Mutating a minibinder against Penicillium D-xylose reductase

A histidine sits on a loop of our target, and in the starting model the binder gathers aromatic, aliphatic and polar side chains around it. The target is the NAD(P)H-dependent D-xylose reductase from Penicillium, and the binder is a 90-residue miniprotein. Nothing here is measured: the structures are computed, and each change in binding reflects how a structure prediction rates that mutant's interface.

Here is the target: MASTITSTIKLPSGFEIPRLGFGIVTHIPCSPPDDTERCCLEALKAGYRHIDSAAIYKNEAGCGNAMRASAIPRDQIFFTSKVIDISYDGAKNQIEQSLSLSKLDYIDLMLLHQPRGGSDNRKGAWRALVEAVEAGKVRSIGVSNYGVHHLDELEKYISTLEVERGERAALHPWLGRKDIVDWCTQRGIYLEAYCPIVRGARFDEPAVQKLADKYGKTPAQVLIRWSLDKGFIPLPKSVTPERIVANADVYDFSLTAEEVQSLETDEYSPVAWDPTVTKLEE

And here is the starting binder: MKEARARNVNLNLDRLKKYVLEGDEIVEILEFELDGQLYYSVVFQTIDGELMAFAFPKDGEPRSYYVVRKGNKLKYFDVKSDEKFILTVE

Backbone model:
């Protein structure tokens, strides 16, 4: 029953994804160019085996360098990237760029980063991902920030393709809607959760503080554990060695079903941008 | 927790261009005073839908923050430390 940092979920592709991922922090002014490499290597040393990046983050070279420097066999590290240019040609080119920059022979998971581009472009971008799998350049594919209407559209492509690649939609719990989560779980699609460790409204809530006190954990650890106990794959971010380690120290407790429920609210504190509501023609 | 009042201003953002990623959208540009020091902040939304900010003294190096908005208040959480503060935007 007890999971560990090495716990995985088997994807429809047949490959396994570690339940805890390390989210790469972006927008760090005055950081040295190798800050990504250092943070990734610290995460690998702390036991993480899943690194989440994207083409638009411009840090894939640092991730690849860290993976090589770790001396961990390549097949024991799960590397995710994402394409932002939603079109057949855009996705195809960005996959090649990601391989070139990281200097990896394959990427474990490639995601469409967001749905904007229009129906034909989304279909074309998905086709590029499928071709990359067929070419051995990518092992698993999926989507990110898709709303239910985008997922319904995607399902039409998947059902018509000879090779089914029904991978997961990545949704933020803070930006996700119950309908998106239910859509995915009803179909056995696993959800990666952007679990930004934002010190603020959710960390200061009495329910979070109560559980942190009960278990002798930090609010961040409670929220990561909540994500794990929801069945999600959380992707916490950090740049300090202490927090990288602390964010993985979530396997000596678990939340009861009632405790998981107590953290959930119908409140929605959106950021200004929500790609899940983008119209299909956009 | 430290608090300050902030107002919208215009700034030349050239020195921040190397830290801005394609797809970021600037939401507010603020001026505020904290502990007797004048600061500016650029609040932006990332491609991942997170609200973040740079904040810096007029001639100083920027630091990065996660931001949580509640009405006209912005709670800043330093990316690299436990420092935090609240701005009330006027």
């Amino acid at each position: 029953m007890a999971s560990t940092i090495t716990s995985t979920i088997k994807l429809p592709s047949g490959f396994e994804i570690p339940r805890l991922g390390f989210g790469i922090v972006t927008h760090i002014p005055c950081s040295p160019p190798d800050d990504t490499e250092r943070c990734c290597l610290e995460a690998l040393k702390a036991g993480y085996r899943h690194i989440d990046s994207a083409a638009i983050y411009k840090n894939e070279a640092g991730c690849g360098n860290a993976m090589r420097a770790s001396a961990i066999p390549r097949d024991q590290i799960f590397f995710t990237s994402k394409v932002i240019d939603i079109s057949y040609d855009g996705a195809k080119n960005q996959i090649e760029q990601s391989l070139s920059l990281s200097k990896l022979d394959y990427i474990d998971l490639m995601l469409l980063h967001q749905p904007r581009g229009g129906s034909d472009n989304r279909k074309g971008a998905w086709r590029a991902l499928v071709e990359a799998v067929e070419a051995g350049k990518v092992r698993s594919i999926g989507v990110s920030n898709y709303g239910v209407h985008h997922l319904d559209e995607l399902e039409k492509y998947i059902s018509t393709l000879e090779v089914e690649r029904g991978e997961r939609a990545a949704l933020h719990p803070w930006l996700g809607r119950k309908d998106i989560v239910d859509w995915c779980t009803q179909r056995g699609i696993y959800l990666e959760a952007y679990c930004p460790i934002v010190r603020g409204a959710r960390f200061d809530e009495p329910a979070v503080q109560k559980l942190a006190d009960k278990y002798g954990k930090t609010p961040a650890q409670v929220l990561i554990r909540w994500s794990l106990d929801k069945g999600f794959i959380p992707l916490p971010k950090s740049v300090t060695p202490e927090r990288i380690v602390a964010n993985a120290d979530v396997y000596d407790f678990s939340l009861t079903a009632e405790e998981v429920q107590s953290l959930e609210t119908d409140e929605y504190s959106p950021v200004a941008w929500d790609p899940t509501v983008t119209k299909l023609e956009e | 927790m430290k608090e300050a009042r902030a107002r919208n201003v215009n700034l030349n953002l050239d020195r921040l261009k190397k830290y801005v990623l394609e797809g970021d959208e600037i939401v507010e540009i603020l001026e505020f005073e904290l502990d007797g020091q004048l600061y500016y902040s650029v609040v932006f939304q990332t491609i991942d839908g997170e609200l973040m900010a740079f904040a810096f003294p007029k001639d100083g190096e920027p630091r990065s923050y996660y931001v949580v908005r509640k009405g006209n208040k912005l709670k800043y959480f330093d990316v690299k430390s436990d420092e935090k503060f609240i701005l009330t935007v006027e």

That histidine is the target's His27. The binder's Leu21, Phe44, Met52 and Phe54 lie against it, while its Asp24 and Ser64 supply hydrogen bonds. Elsewhere, the binder's Ile47 and Asp48 reach the target's His113, and its loop from Val79 to Asp82 runs past the target's Val239 and Arg243. Every mutation is in the binder, and each mutant is built from and compared with the current lead, the best design up to that point.

We begin with Val20→Leu, and predicted affinity increases. The valine, in a binder loop, has no lasting contact with the target, and the longer leucine only grazes the target's His27. It may help fill out the surface around the histidine, but so faint a contact hardly explains the gain. Leu20 is carried forward in the current lead.

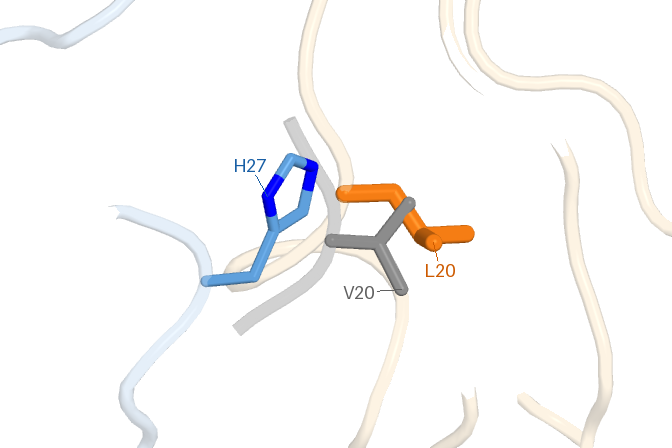
Val20→Leu beside the target's His27, with the old side chain in gray, the new one in orange and the target in blue. Here and below, any dashes link polar atoms that lie close in one sampled model; the text follows the consensus of the predictions, so the two can differ.

With Glu61→Phe, predicted affinity is about the same. This loop glutamate makes no consistent contact, whereas the phenylalanine rests on the target's Pro29 and Cys30. Aromatic rings often pair well with proline, yet the added contact brings no evident benefit, and we keep Glu61.

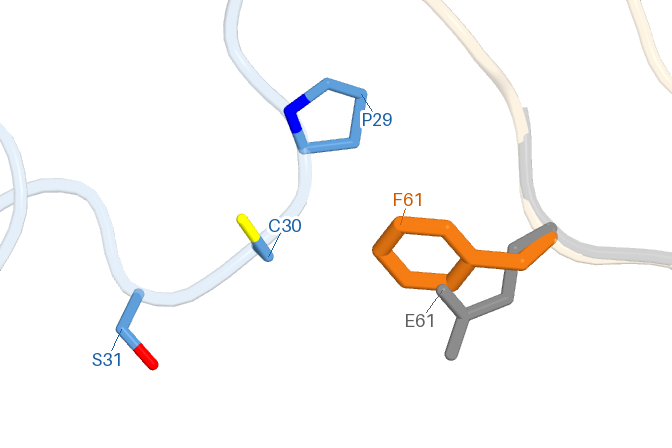
Glu61→Phe with the target's Pro29, Cys30 and Ser31.

Val68→Ala leaves predicted affinity essentially unchanged. From the binder's fifth strand, either side chain reaches the target's Ala201, so a methyl group seems enough for this small nonpolar contact. The current lead stays as it is.

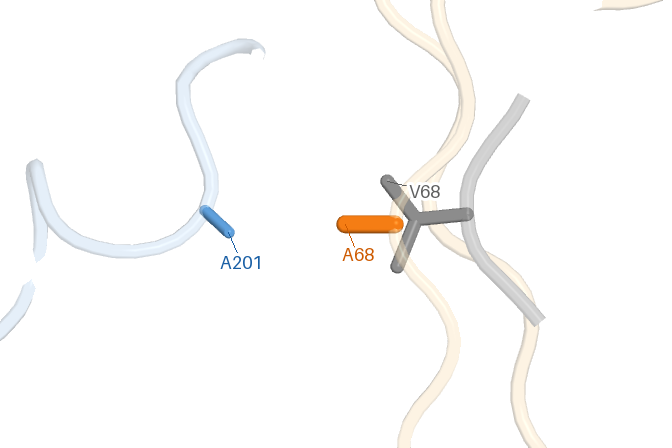
Val68→Ala next to the target's Ala201.

Next comes Phe44→His, and predicted affinity decreases sharply. The phenylalanine, on the third strand, presses against the target's His27, while the histidine only brushes that residue and Pro29. Its binder neighbours suffer too: Asp24 loses its hydrogen bond to His27, Phe54 loses its contact there, and Pro62 comes off the target's Pro29. A new salt bridge from the binder's Glu22 to the target's Lys58 does not compensate. A smaller, more polar ring apparently cannot hold this cluster together, so Phe44 stays.

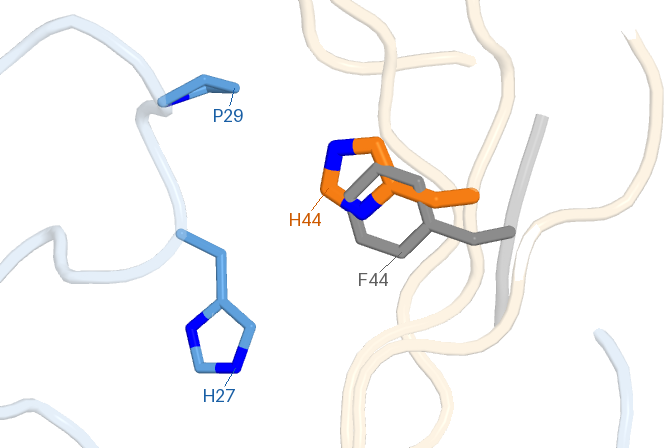
Phe44→His with the target's His27 and Pro29.

For Asp24→Gln + Leu51→Ala, we see a large decrease in predicted affinity. The loop aspartate hydrogen-bonds to the target's His27, and the longer, neutral glutamine finds no stable partner. On the fourth strand, the leucine lies on the target's Ala272, whereas the alanine meets Val271 instead. The lost hydrogen bond and the reduced nonpolar bulk are both plausible causes, and we cannot separate them. Neither mutation is kept.

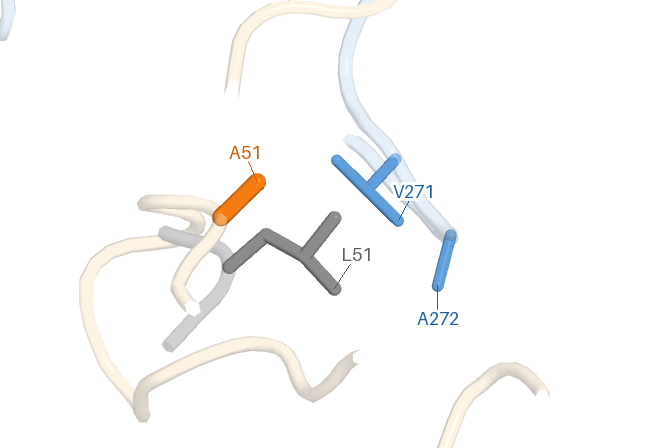
Leu51→Ala near the target's Val271 and Ala272.

Glu22→Asp makes no appreciable difference to predicted affinity. Both acids touch the target's Ile56 from a binder loop, so the shorter side chain preserves the charge and the contact. The binder's Ile47 slips off the target's His113 at no apparent cost. We stay with Glu22.

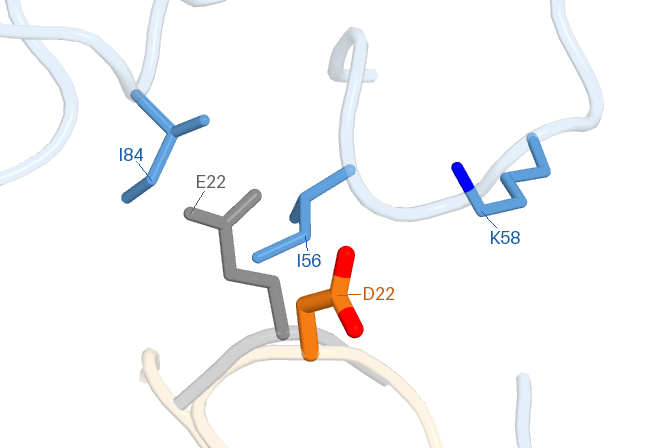
Glu22→Asp among the target's Ile56, Lys58 and Ile84.

Now take Phe44→Tyr: predicted affinity decreases steeply. Where phenylalanine sits snugly on the target's His27, tyrosine only skims it and Pro29. Once again the binder's Asp24 and Phe54 lose their hold on His27. Tyrosine is larger than phenylalanine and histidine is smaller, but both add polarity, which suggests that this spot needs a nonpolar ring of closely matched shape. The current lead retains Phe44.

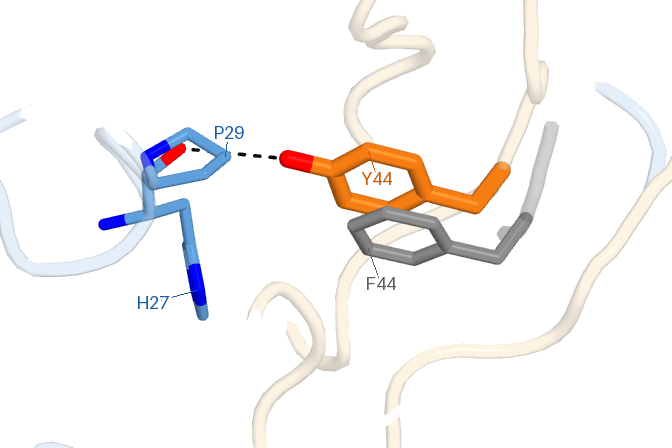
Phe44→Tyr with the target's His27 and Pro29.

With Tyr66→Arg, predicted affinity decreases by a wide margin. The tyrosine, on the fifth strand, lies against the target's Arg199. The new arginine lies there too, but brings its positive charge close to the target's, so repulsion is a likely explanation. The binder's Ile47 and Asp48 also lose their packing against the target's His113 and Tyr194, respectively. Tyr66 remains.

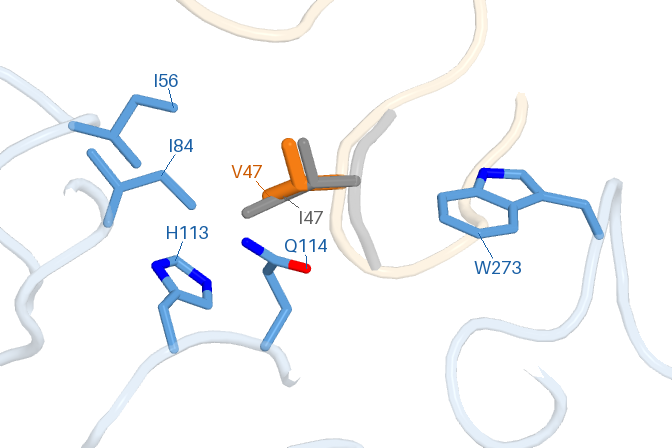
Tyr66→Arg with the target's Val25, Arg199 and Lys237.

Ile47→Val + Asp82→Glu holds predicted affinity roughly level. Both are conservative loop mutations. The valine keeps the isoleucine's contacts with the target's Ile56, Ile84 and His113 and adds Gln114, while the glutamate preserves the salt bridge to the target's Arg243. With the chemistry maintained, small changes in length seem tolerated, at least in this combination. The current lead is unchanged.

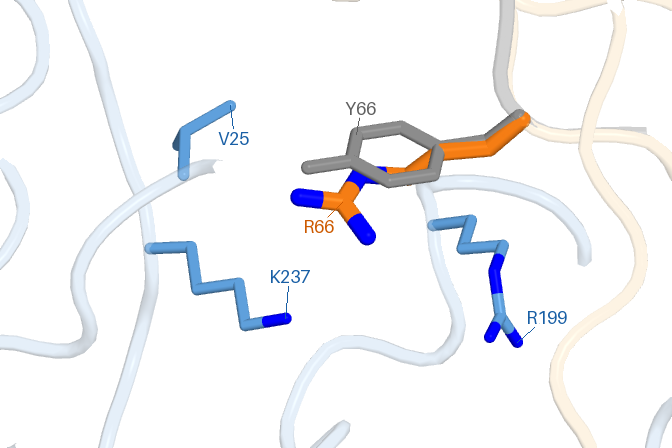
Ile47→Val among the target's Ile56, Ile84, His113, Gln114 and Trp273.

In the mutant Ile47→Gln + Ser64→Ala, predicted affinity decreases. The glutamine keeps the target's Ile84 but gives up Ile56 and His113, as might be expected of a polar amide on a largely nonpolar patch. On the fifth strand, the alanine lacks the hydroxyl that bonds serine to the backbone of the target's His27, and makes only glancing contact with His27 and Pro29. Either loss could be responsible, and both mutations are set aside.

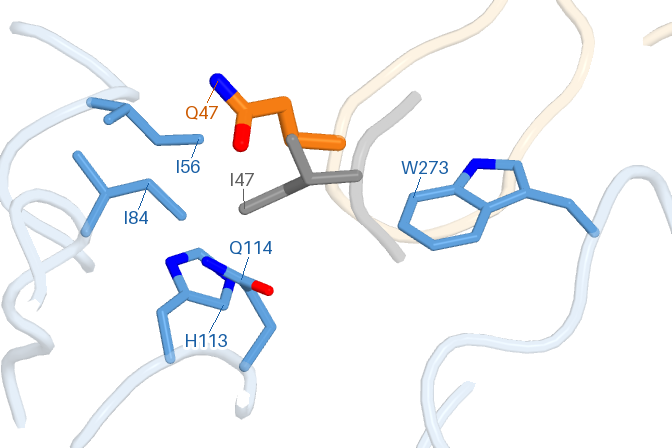
Ile47→Gln among the target's Ile56, Ile84, His113, Gln114 and Trp273.

Glu50→Ser + Pro62→Gly decreases predicted affinity greatly. In the current lead, the glutamate on the fourth strand forms salt bridges with the target's Arg199 and Lys237, and serine trades these for a hydrogen bond to Tyr194. The proline on the fifth strand rests on the target's Pro29, whereas glycine scarcely reaches Pro29 or Cys30. This mutant removes charge pairing, packing and probably some backbone rigidity all at once, so we cannot assign the blame. We keep the current lead.

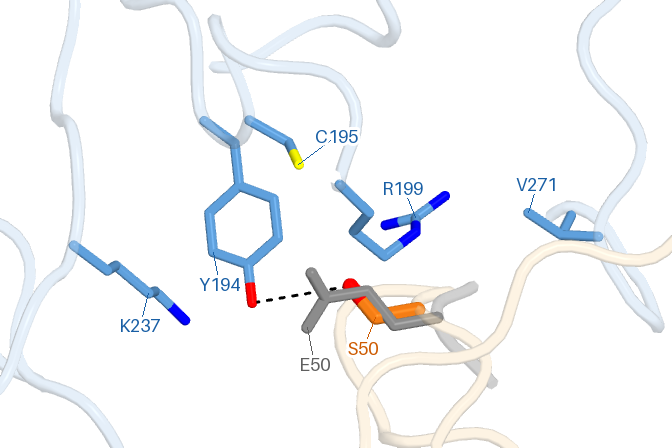
Glu50→Ser with the target's Tyr194, Cys195, Arg199, Lys237 and Val271.

Moving to Gln45→Tyr + Lys80→Met, we find that predicted affinity decreases. On the third strand, tyrosine covers the target's Ala272 and Trp273, just as glutamine does. In the loop, lysine leans on the target's Ile28, while methionine turns to Val239. Elsewhere, the binder's Leu21 gains the target's Lys58, and the binder's Ile47 leaves the target's His113. These shifts offer no clear explanation, and the pair is dropped.

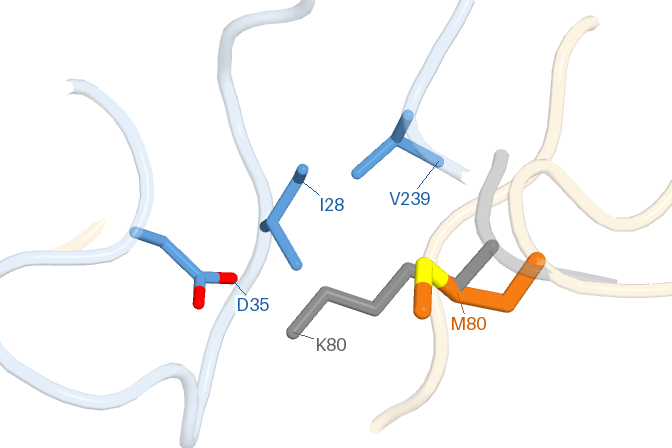
Lys80→Met with the target's Ile28, Asp35 and Val239.

With Met1→Val + Lys80→Asp, predicted affinity increases. The binder's first residue has no persistent target contact in either form. The aspartate, however, leaves the target's Ile28 and hydrogen-bonds to the backbone of Val239 and Thr240 and to the Thr240 side chain. It also nestles against the target's Thr240 and Arg243, and its own backbone bonds to that arginine. Alongside it, the binder's Val79 gains the target's Val25 and Val239, and the binder's Ser81 reaches the target's Arg199.

A short carboxylate is well suited to accepting hydrogen bonds from backbone amides and a hydroxyl, especially near a positive charge. That makes Asp80 the likelier contributor, although this mutant alone does not isolate it. Both mutations join Leu20 in the current lead.

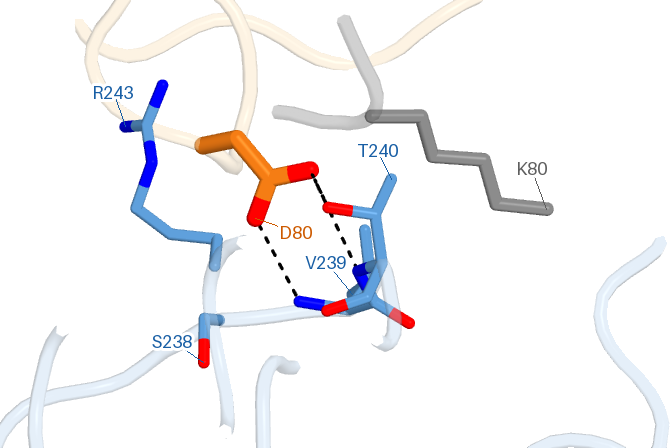
Lys80→Asp with the target's Ser238, Val239, Thr240 and Arg243, the old binder superimposed on the new pose.

After Gln45→Arg, predicted affinity stays about where it was. Both side chains lie against the target's Trp273. Arginine can interact favorably with the face of a tryptophan ring, but no net advantage appears here, so Gln45 is retained.

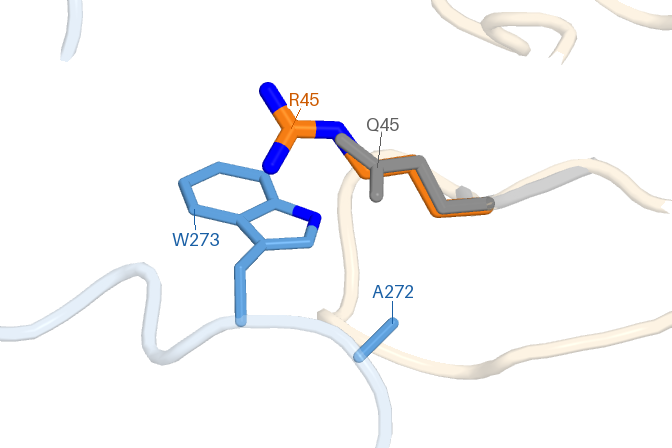
Gln45→Arg beside the target's Ala272 and Trp273.

Leu21→Lys + Pro62→Leu brings a steep decrease in predicted affinity. The loop leucine touches the target's Thr26, His27 and Lys58, while the lysine touches His27 and Tyr57, perhaps pushed away from Lys58 by their like charges. At binder position 62, leucine still meets the target's Pro29, but lacks proline's constraint on the backbone. Both mutants that replace this proline fare badly, though each carries another mutation that could account for it. Neither change goes forward.

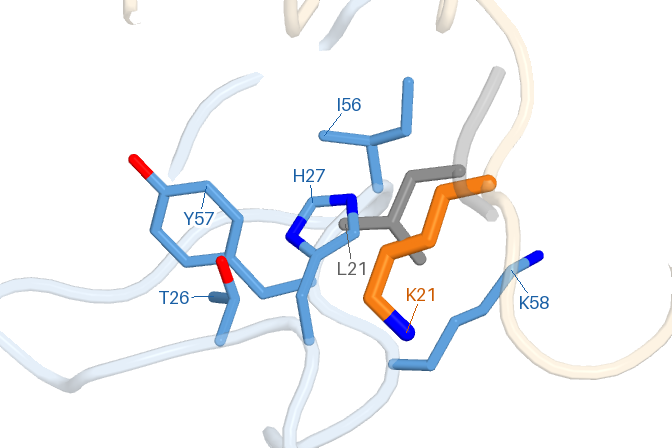
Leu21→Lys among the target's Thr26, His27, Ile56, Tyr57 and Lys58.

For Glu22→Met + Met52→Lys, predicted affinity decreases. At position 22, methionine settles on the target's Ile84, which the glutamate only grazes. On the fourth strand, the binder's Met52 lies against the target's His27, whereas lysine makes just a faint contact with Thr26. The binder's Leu21, Asp24 and Phe44 all lose their interactions with His27 as well. A charge in this mostly nonpolar cluster may be what disrupts it, though the pairing leaves that unproven. The current lead stands.

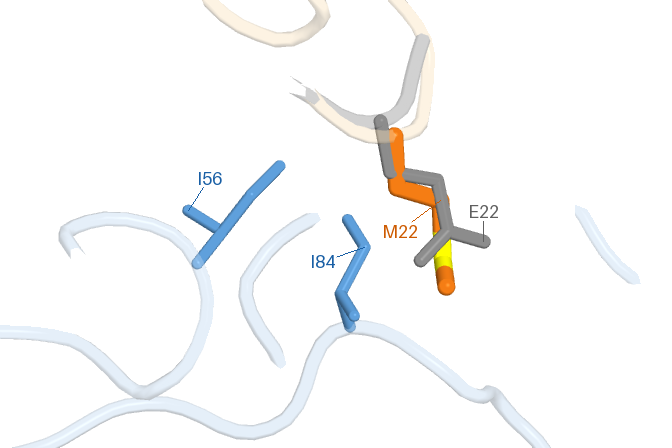
Glu22→Met near the target's Ile56 and Ile84.

With Asp80→Ala, predicted affinity decreases. The aspartate's hydrogen bonds disappear, leaving alanine in marginal contact with the target's Val239 and Thr240, and the binder's Ser81 parts from the target's Arg199. Because this is a single mutation, it supports the inference that the aspartate side chain itself contributes. Asp80 stays.

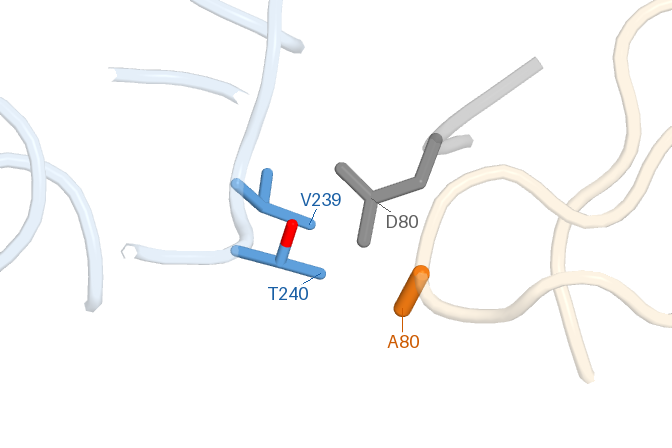
Asp80→Ala with the target's Val239 and Thr240, the old binder superimposed on the new pose.

The best design overall therefore carries Met1→Val + Val20→Leu + Lys80→Asp. Its predicted affinity is far higher than that of the starting binder, and its interface is modelled with confidence.

Its sequence is: VKEARARNVNLNLDRLKKYLLEGDEIVEILEFELDGQLYYSVVFQTIDGELMAFAFPKDGEPRSYYVVRKGNKLKYFDVDSDEKFILTVE

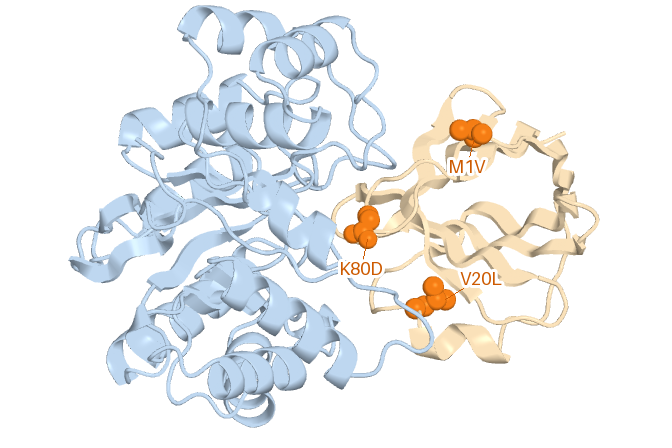
The whole final complex, with the target in pale blue, the binder in pale orange and the binder's Val1, Leu20 and Asp80 side chains as orange spheres.

So what does this target want from a binder? Around its His27 and Pro29, the predictions favor a largely nonpolar cradle with hydrogen bonds at the rim. The clearest preferences in the binder are phenylalanine at position 44 and leucine over valine at 20. Leu21, Asp24, Met52, Pro62 and Ser64 also look worth keeping, though that evidence comes from paired mutations.

Along the target's Arg199, Lys237 and Arg243, the predictions favor an acidic binder surface: aspartate at 80 to bond with the target's Val239 and Thr240, and probably acids at 50 and 82, with an uncharged tyrosine at 66. Binder position 47 appears to suit a branched nonpolar side chain against the target's Ile56 and Ile84, while binder positions 22, 45, 61 and 68 each tolerate a substitution without gaining from it.

The things to avoid, as far as these predictions go, are a polar ring at 44, a positive charge facing the target's Arg199, and probably lysine in the cluster around the target's His27.